The target is a TerB family tellurite resistance protein from a Myxococcales bacterium: MSRKPPSTSTIQQPMTDEDRVDLGAIAFVFLACSELTDCDLSSAEMGAIVSRIHTWLPVGDEPAVERALRAAVAEYEALETAEARLDQLGAHAARLRARLNHEQRTRIITDLITIAEADGRVLDAERGFIEAAARTFEVDLCACDPRASDPRACS

The starting design is a helical minibinder of 86 residues: MKKLLKEIRELIKKLLKLTKKVDDEKEFDKELKAAEKRLKYYEKKVDKADDGGSSIYIGAIFSLAIAKFLLIRYRRIAKNLKKINQ

The site is largely helical. Target residues Leu86, Leu89, Ala93, Phe129, Ala132 and Ala133 form a nonpolar patch, bordered by charged Glu83, Asp87, Arg97, Asp124 and Arg135. The binder's third helix initially lays Ile58, Ile61, Phe62, Ile66 and Phe69 along this surface.

All structures and outcomes here are computed predictions, with no measured affinities behind them. Each mutant is made from, and compared with, the best design so far, called the baseline. Edits always refer to the binder.

## Mutant 1

What does L5D/F69Y do, adding an acid to helix 1 and a hydroxyl to helix 3?

Result: It ranks about level with the baseline, which stays. Binder Phe69 meets target Ala125, while tyrosine also reaches Asp124, Arg127 and Gly128. Binder Asp5 replaces a glancing contact with target Asp87 by a like-charge pairing. The effects may cancel, or both may be small.

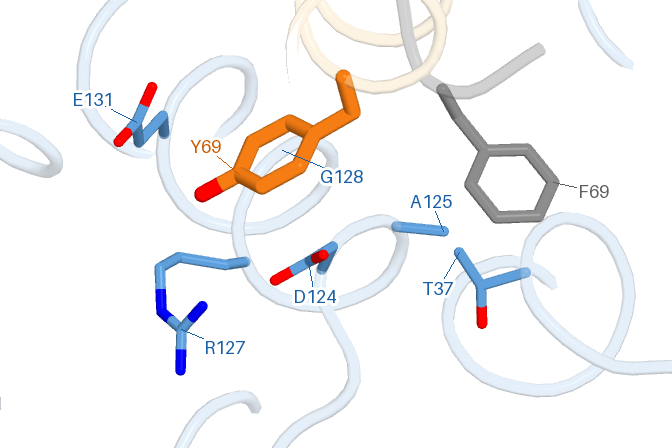
F69Y, old side chain in gray and new in orange, with target residues including Asp124, Ala125, Arg127 and Gly128 in blue. These views use one predicted model apiece and draw its polar contacts as dashes; the text follows the consensus of the predictions, so the two can differ.

## Mutant 2

How does F62D/S63F, at adjacent positions in helix 3, fare?

Result: It scores far below the baseline. Binder Phe62 had nestled among target Leu89, Phe129, Ala132 and Ala133, while binder Ser63 grazed target Leu86. The mutant cannot be placed reliably. Burying a charge in that nonpolar patch is probably costly, though the added bulk at 63 may contribute.

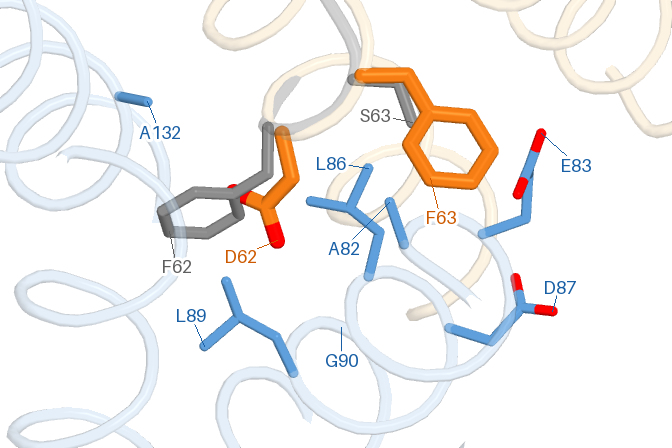
F62D/S63F laid onto the baseline pose, near target Leu86, Leu89 and Ala132.

## Mutant 3

What happens with F62M/I72F, which keeps both positions hydrophobic?

Result: Predicted affinity is lower, and the binding geometry becomes uncertain. Flexible methionine may fill the patch around target Phe129 less well than a ring. Binder Ile72 only brushed target Asp124, but its replacement could also be responsible.

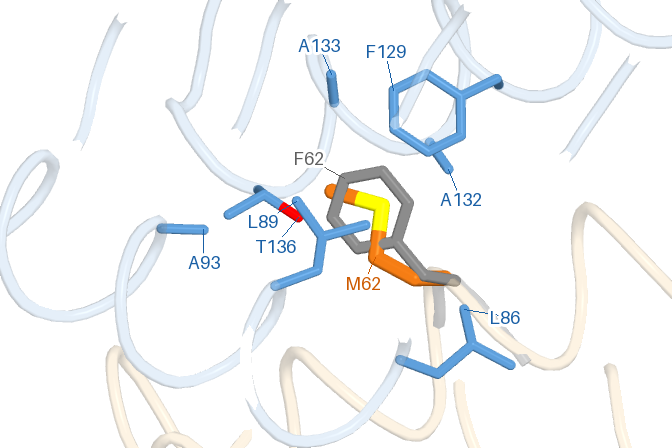
F62M among target Leu89, Ala93, Phe129 and Ala133.

## Mutant 4

How does G59P/F69Y compare?

Result: It ranks worse, with no dependable model of the complex. Binder Gly59 lay lightly against target Leu86 and Gly90. Since Mutant 1 tolerated F69Y, suspicion falls on proline, which lacks the backbone amide hydrogen that holds a helix together.

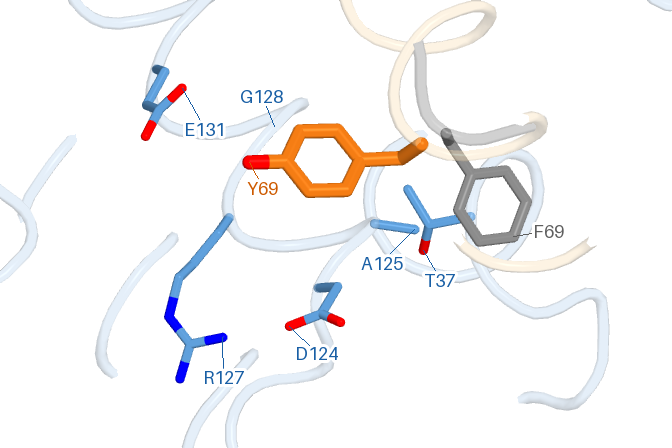
F69Y beside target Asp124, Ala125 and Gly128.

## Mutant 5

What follows from S54A/A65P, both in helix 3?

Result: The pair is predicted to weaken binding, and no clear pose emerges. Binder Ser54 had skimmed target Ala94, and binder Ala65 target Gly128 and Ala132. With so little direct contact to lose, helix distortion by proline is a plausible cause, though it is not isolated.

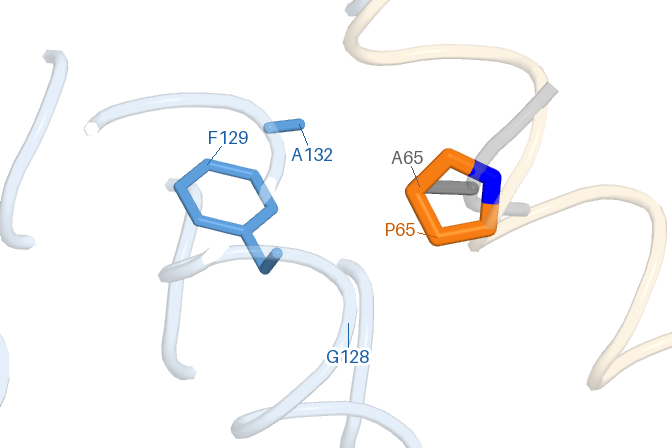
A65P facing target Gly128, Phe129 and Ala132.

## Mutant 6

Does removing one carbon through I66V matter?

Result: Predicted affinity is about unchanged, and the baseline stays. Valine touches target Leu86 and Phe129 just as isoleucine does, suggesting that either branched hydrophobic side chain suffices.

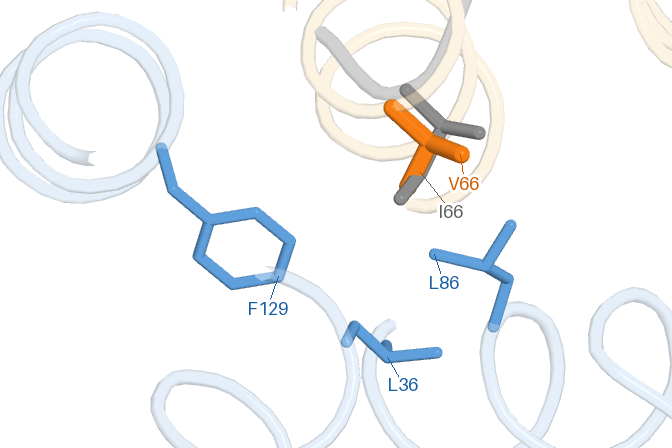
I66V with target Leu36, Leu86 and Phe129.

## Mutant 7

What comes of V22F/A65R, one edit in a loop and one in helix 3?

Result: It ranks better and becomes the baseline. Binder position 22 makes no steady target contact before or after. Where alanine made only light contact, binder Arg65 lies against target Ala132 and Arg135, its long side chain perhaps offsetting the nearby like charge.

The pose also shifts. Binder Leu16 gains target Ala82, Glu83 and Leu86; binder Tyr57 loses its hydrogen bond to target Arg135; and binder Ile58 leaves target Gly90 and Ala93. The gain may come from this rearrangement, and neither edit can be credited alone.

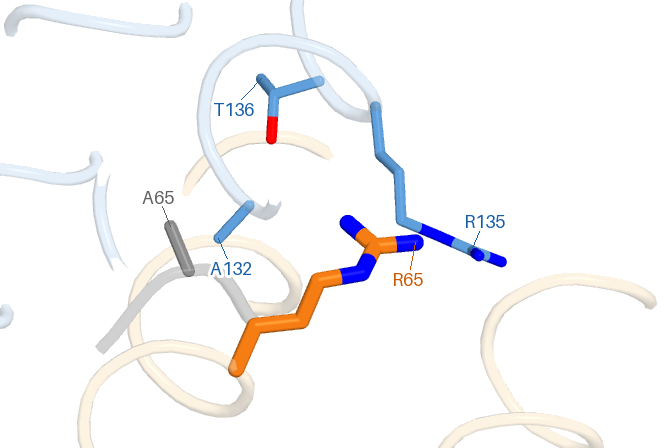
A65R near target Ala132, Arg135 and Thr136, with the old binder laid onto the new pose.

## Mutant 8

How does an aromatic ring introduced by I58F fare?

Result: It ranks far worse. Binder Ile58 rests against target Arg97 in the baseline, whereas the mutant has no trustworthy placement. The larger, rigid ring probably does not fit this edge of the site.

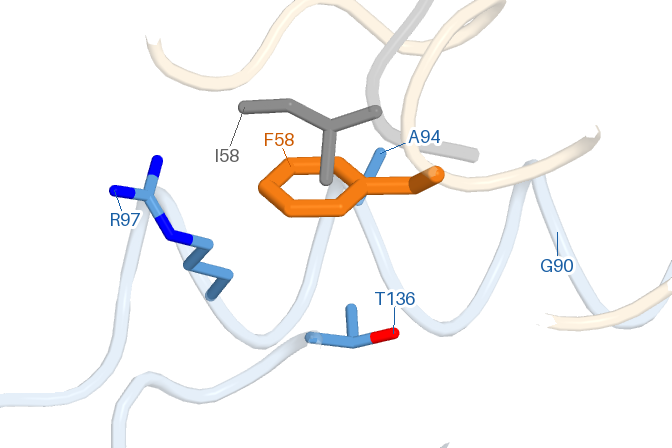
I58F with target Gly90, Ala94, Arg97 and Thr136.

## Mutant 9

What do the two tyrosines of K13Y/S63Y do?

Result: Predicted affinity is much lower, and the pose is unresolved. Binder Lys13 had met target Glu83, while binder Ser63 touched target Leu86 and hydrogen-bonded to its backbone. Crowding at 63 would also fit Mutant 2, but losing the positive charge at 13 may matter too.

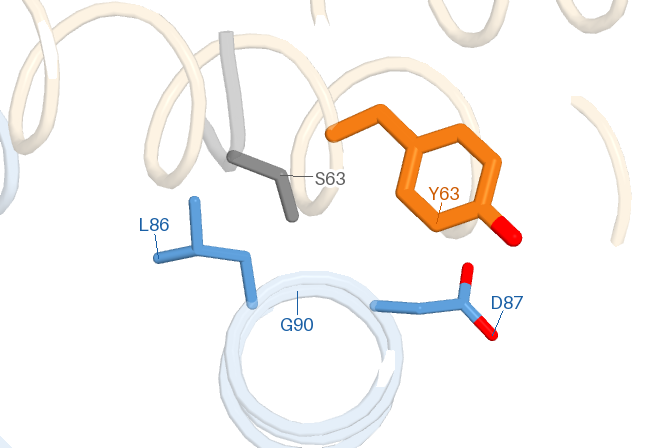
S63Y laid onto the baseline pose, beside target Leu86, Asp87 and Gly90.

## Mutant 10

How do the smaller hydrophobic residues of I12V/F62L compare?

Result: The mutant scores far below the baseline and lacks a convincing pose. Binder Ile12 scarcely reached target Leu86, whereas binder Phe62 contacted target Leu89, Ala93, Phe129, Ala132, Ala133 and Thr136. Losing the ring is the likelier cause, consistent with Mutants 2 and 3.

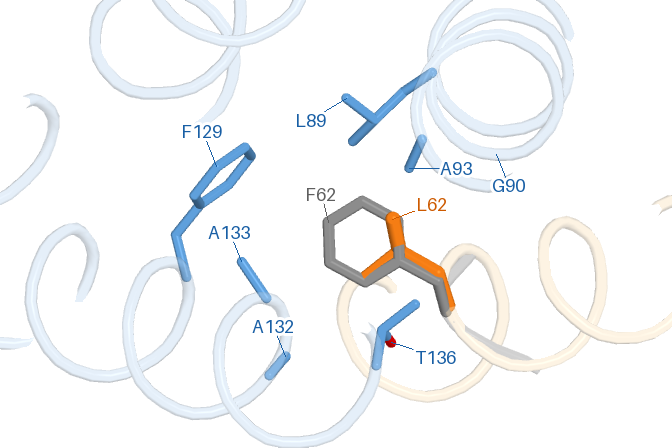
F62L among target Leu89, Ala93, Phe129 and Thr136.

## Mutant 11

What happens when Y57A/F69V removes two rings from helix 3?

Result: It ranks far better, and both edits are carried forward. Neither tyrosine nor alanine at binder position 57 steadily contacts the target. Binder Phe69 had met target Gly128, while valine meets both Ala125 and Gly128. A compact side chain may sit closer to these small residues, but this modest change does not explain so large a gain or show which edit causes it.

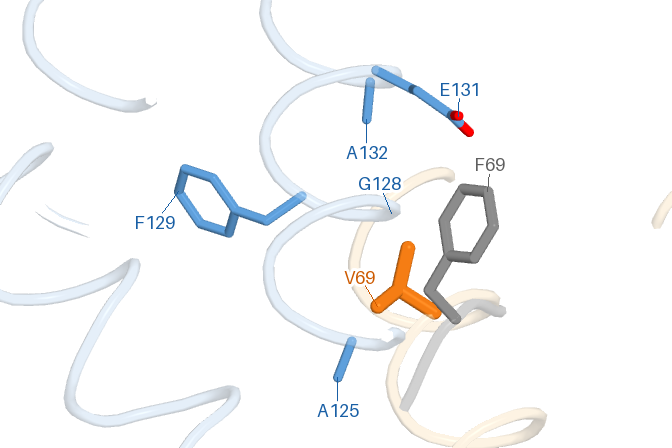
F69V opposite target Ala125, Gly128 and Phe129.

## Mutant 12

What if R65F/A67Y puts rings elsewhere on that helix?

Result: The edits are predicted to weaken binding greatly, leaving no reliable pose. Binder Arg65 had touched target Ala132 and hydrogen-bonded to target Thr136. Phenylalanine removes the like charge near target Arg135 but cannot make that bond. Tyrosine may also crowd target Leu86, which binder Ala67 only grazed.

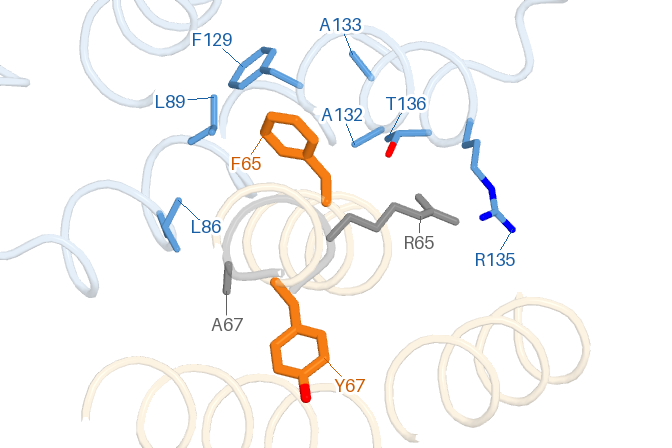
R65F/A67Y laid onto the baseline pose, near target Leu86, Ala132, Arg135 and Thr136.

## Mutant 13

Does R73K, exchanging one positive side chain for another, change anything?

Result: It scores above the baseline and replaces it. The hydrogen bond from binder position 73 moves from the backbone of target Thr37 to that of Leu36, while contact with target Ala125 persists. Binder Glu43 also gains contact with target Arg135. Lysine's shorter reach and smaller tip may suit this corner better.

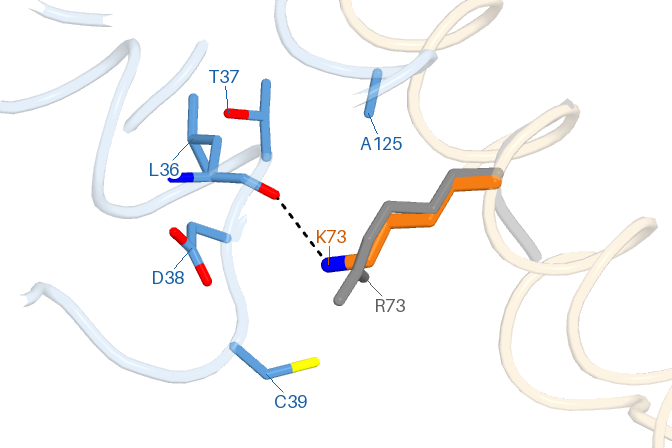
R73K beside target Leu36, Thr37 and Ala125.

## Mutant 14

How does E10D/I66V, shortening two side chains, fare?

Result: It ranks about the same and is not kept. Binder position 10 has no lasting target contact either way, and binder Val66 retains target Leu86, Leu89 and Phe129, echoing Mutant 6.

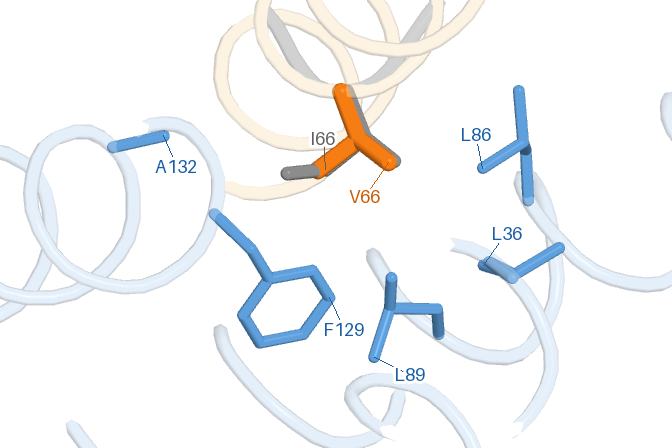
I66V with target Leu86, Leu89 and Phe129.

## Mutant 15

What is the effect of I12M/K73Y?

Result: Predicted affinity is far lower. Binder Met12 contacts target Glu83 and Leu86 more fully than isoleucine did. However, binder Tyr73 keeps target Ala125 without the hydrogen bond to target Leu36, and binder Glu43 loses its packing with target Arg135. These losses plausibly dominate, although methionine is not cleared.

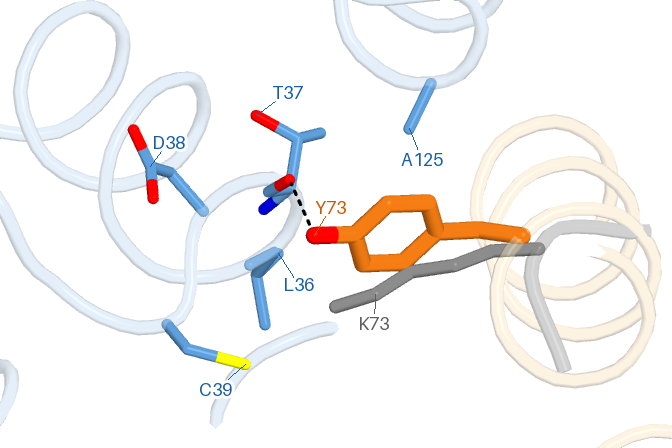
K73Y beside target Leu36, Thr37 and Ala125.

## Mutant 16

What does the shorter side chain of I58V do?

Result: It ranks worse, so the baseline stays. Binder Val58 keeps target Arg97 and adds Ala94, but the pose shifts. Binder Met1, Leu4 and Leu5 pick up target Glu62, Glu66 and Val50, respectively, while binder Lys13 and Leu16 lose their packing with target Glu83, and the latter also with Ala82. The new contacts apparently do not repay those losses.

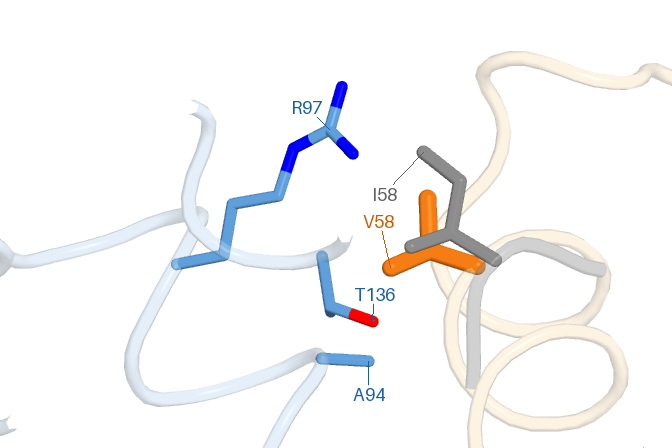
I58V with target Ala94, Arg97 and Thr136.

## What the target wants

The best design is Mutant 13, which carries V22F/Y57A/A65R/F69V/R73K and ranks far better than the start, with a confidently predicted interface: MKKLLKEIRELIKKLLKLTKKFDDEKEFDKELKAAEKRLKYYEKKVDKADDGGSSIAIGAIFSLRIAKVLLIKYRRIAKNLKKINQ

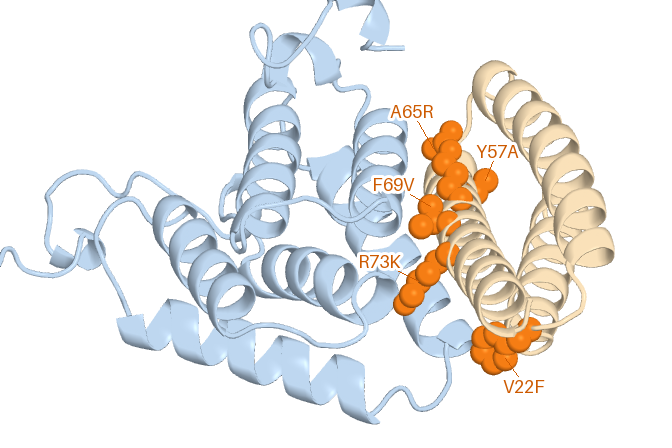
The final complex, with the target pale blue, the binder pale orange and side chains that differ from the start as orange spheres.

The predictions favor a helix centered on binder Phe62, whose ring covers the nonpolar patch around target Leu89 and Phe129. Nearby binder positions favor isoleucine at 58 against target Arg97, a small serine at 63 bonding to the backbone of target Leu86, and isoleucine or valine at 66. Arginine at 65 and compact valine at 69 also appear suitable, though each arrived with a second edit.

Around this core, the models favor binder Lys73 bonding to the backbone of target Leu36. Binder Leu16 and Leu70 add nonpolar contact, and binder Lys13, Glu43 and Arg76 form salt bridges with target Glu83, Arg135 and Asp124, respectively.

The predictions disfavor both phenylalanine and valine at binder position 58. On the weaker evidence of paired edits, they also argue against replacing binder Phe62, putting proline within helix 3, or placing aromatic rings at 63, 65, 67 or 73.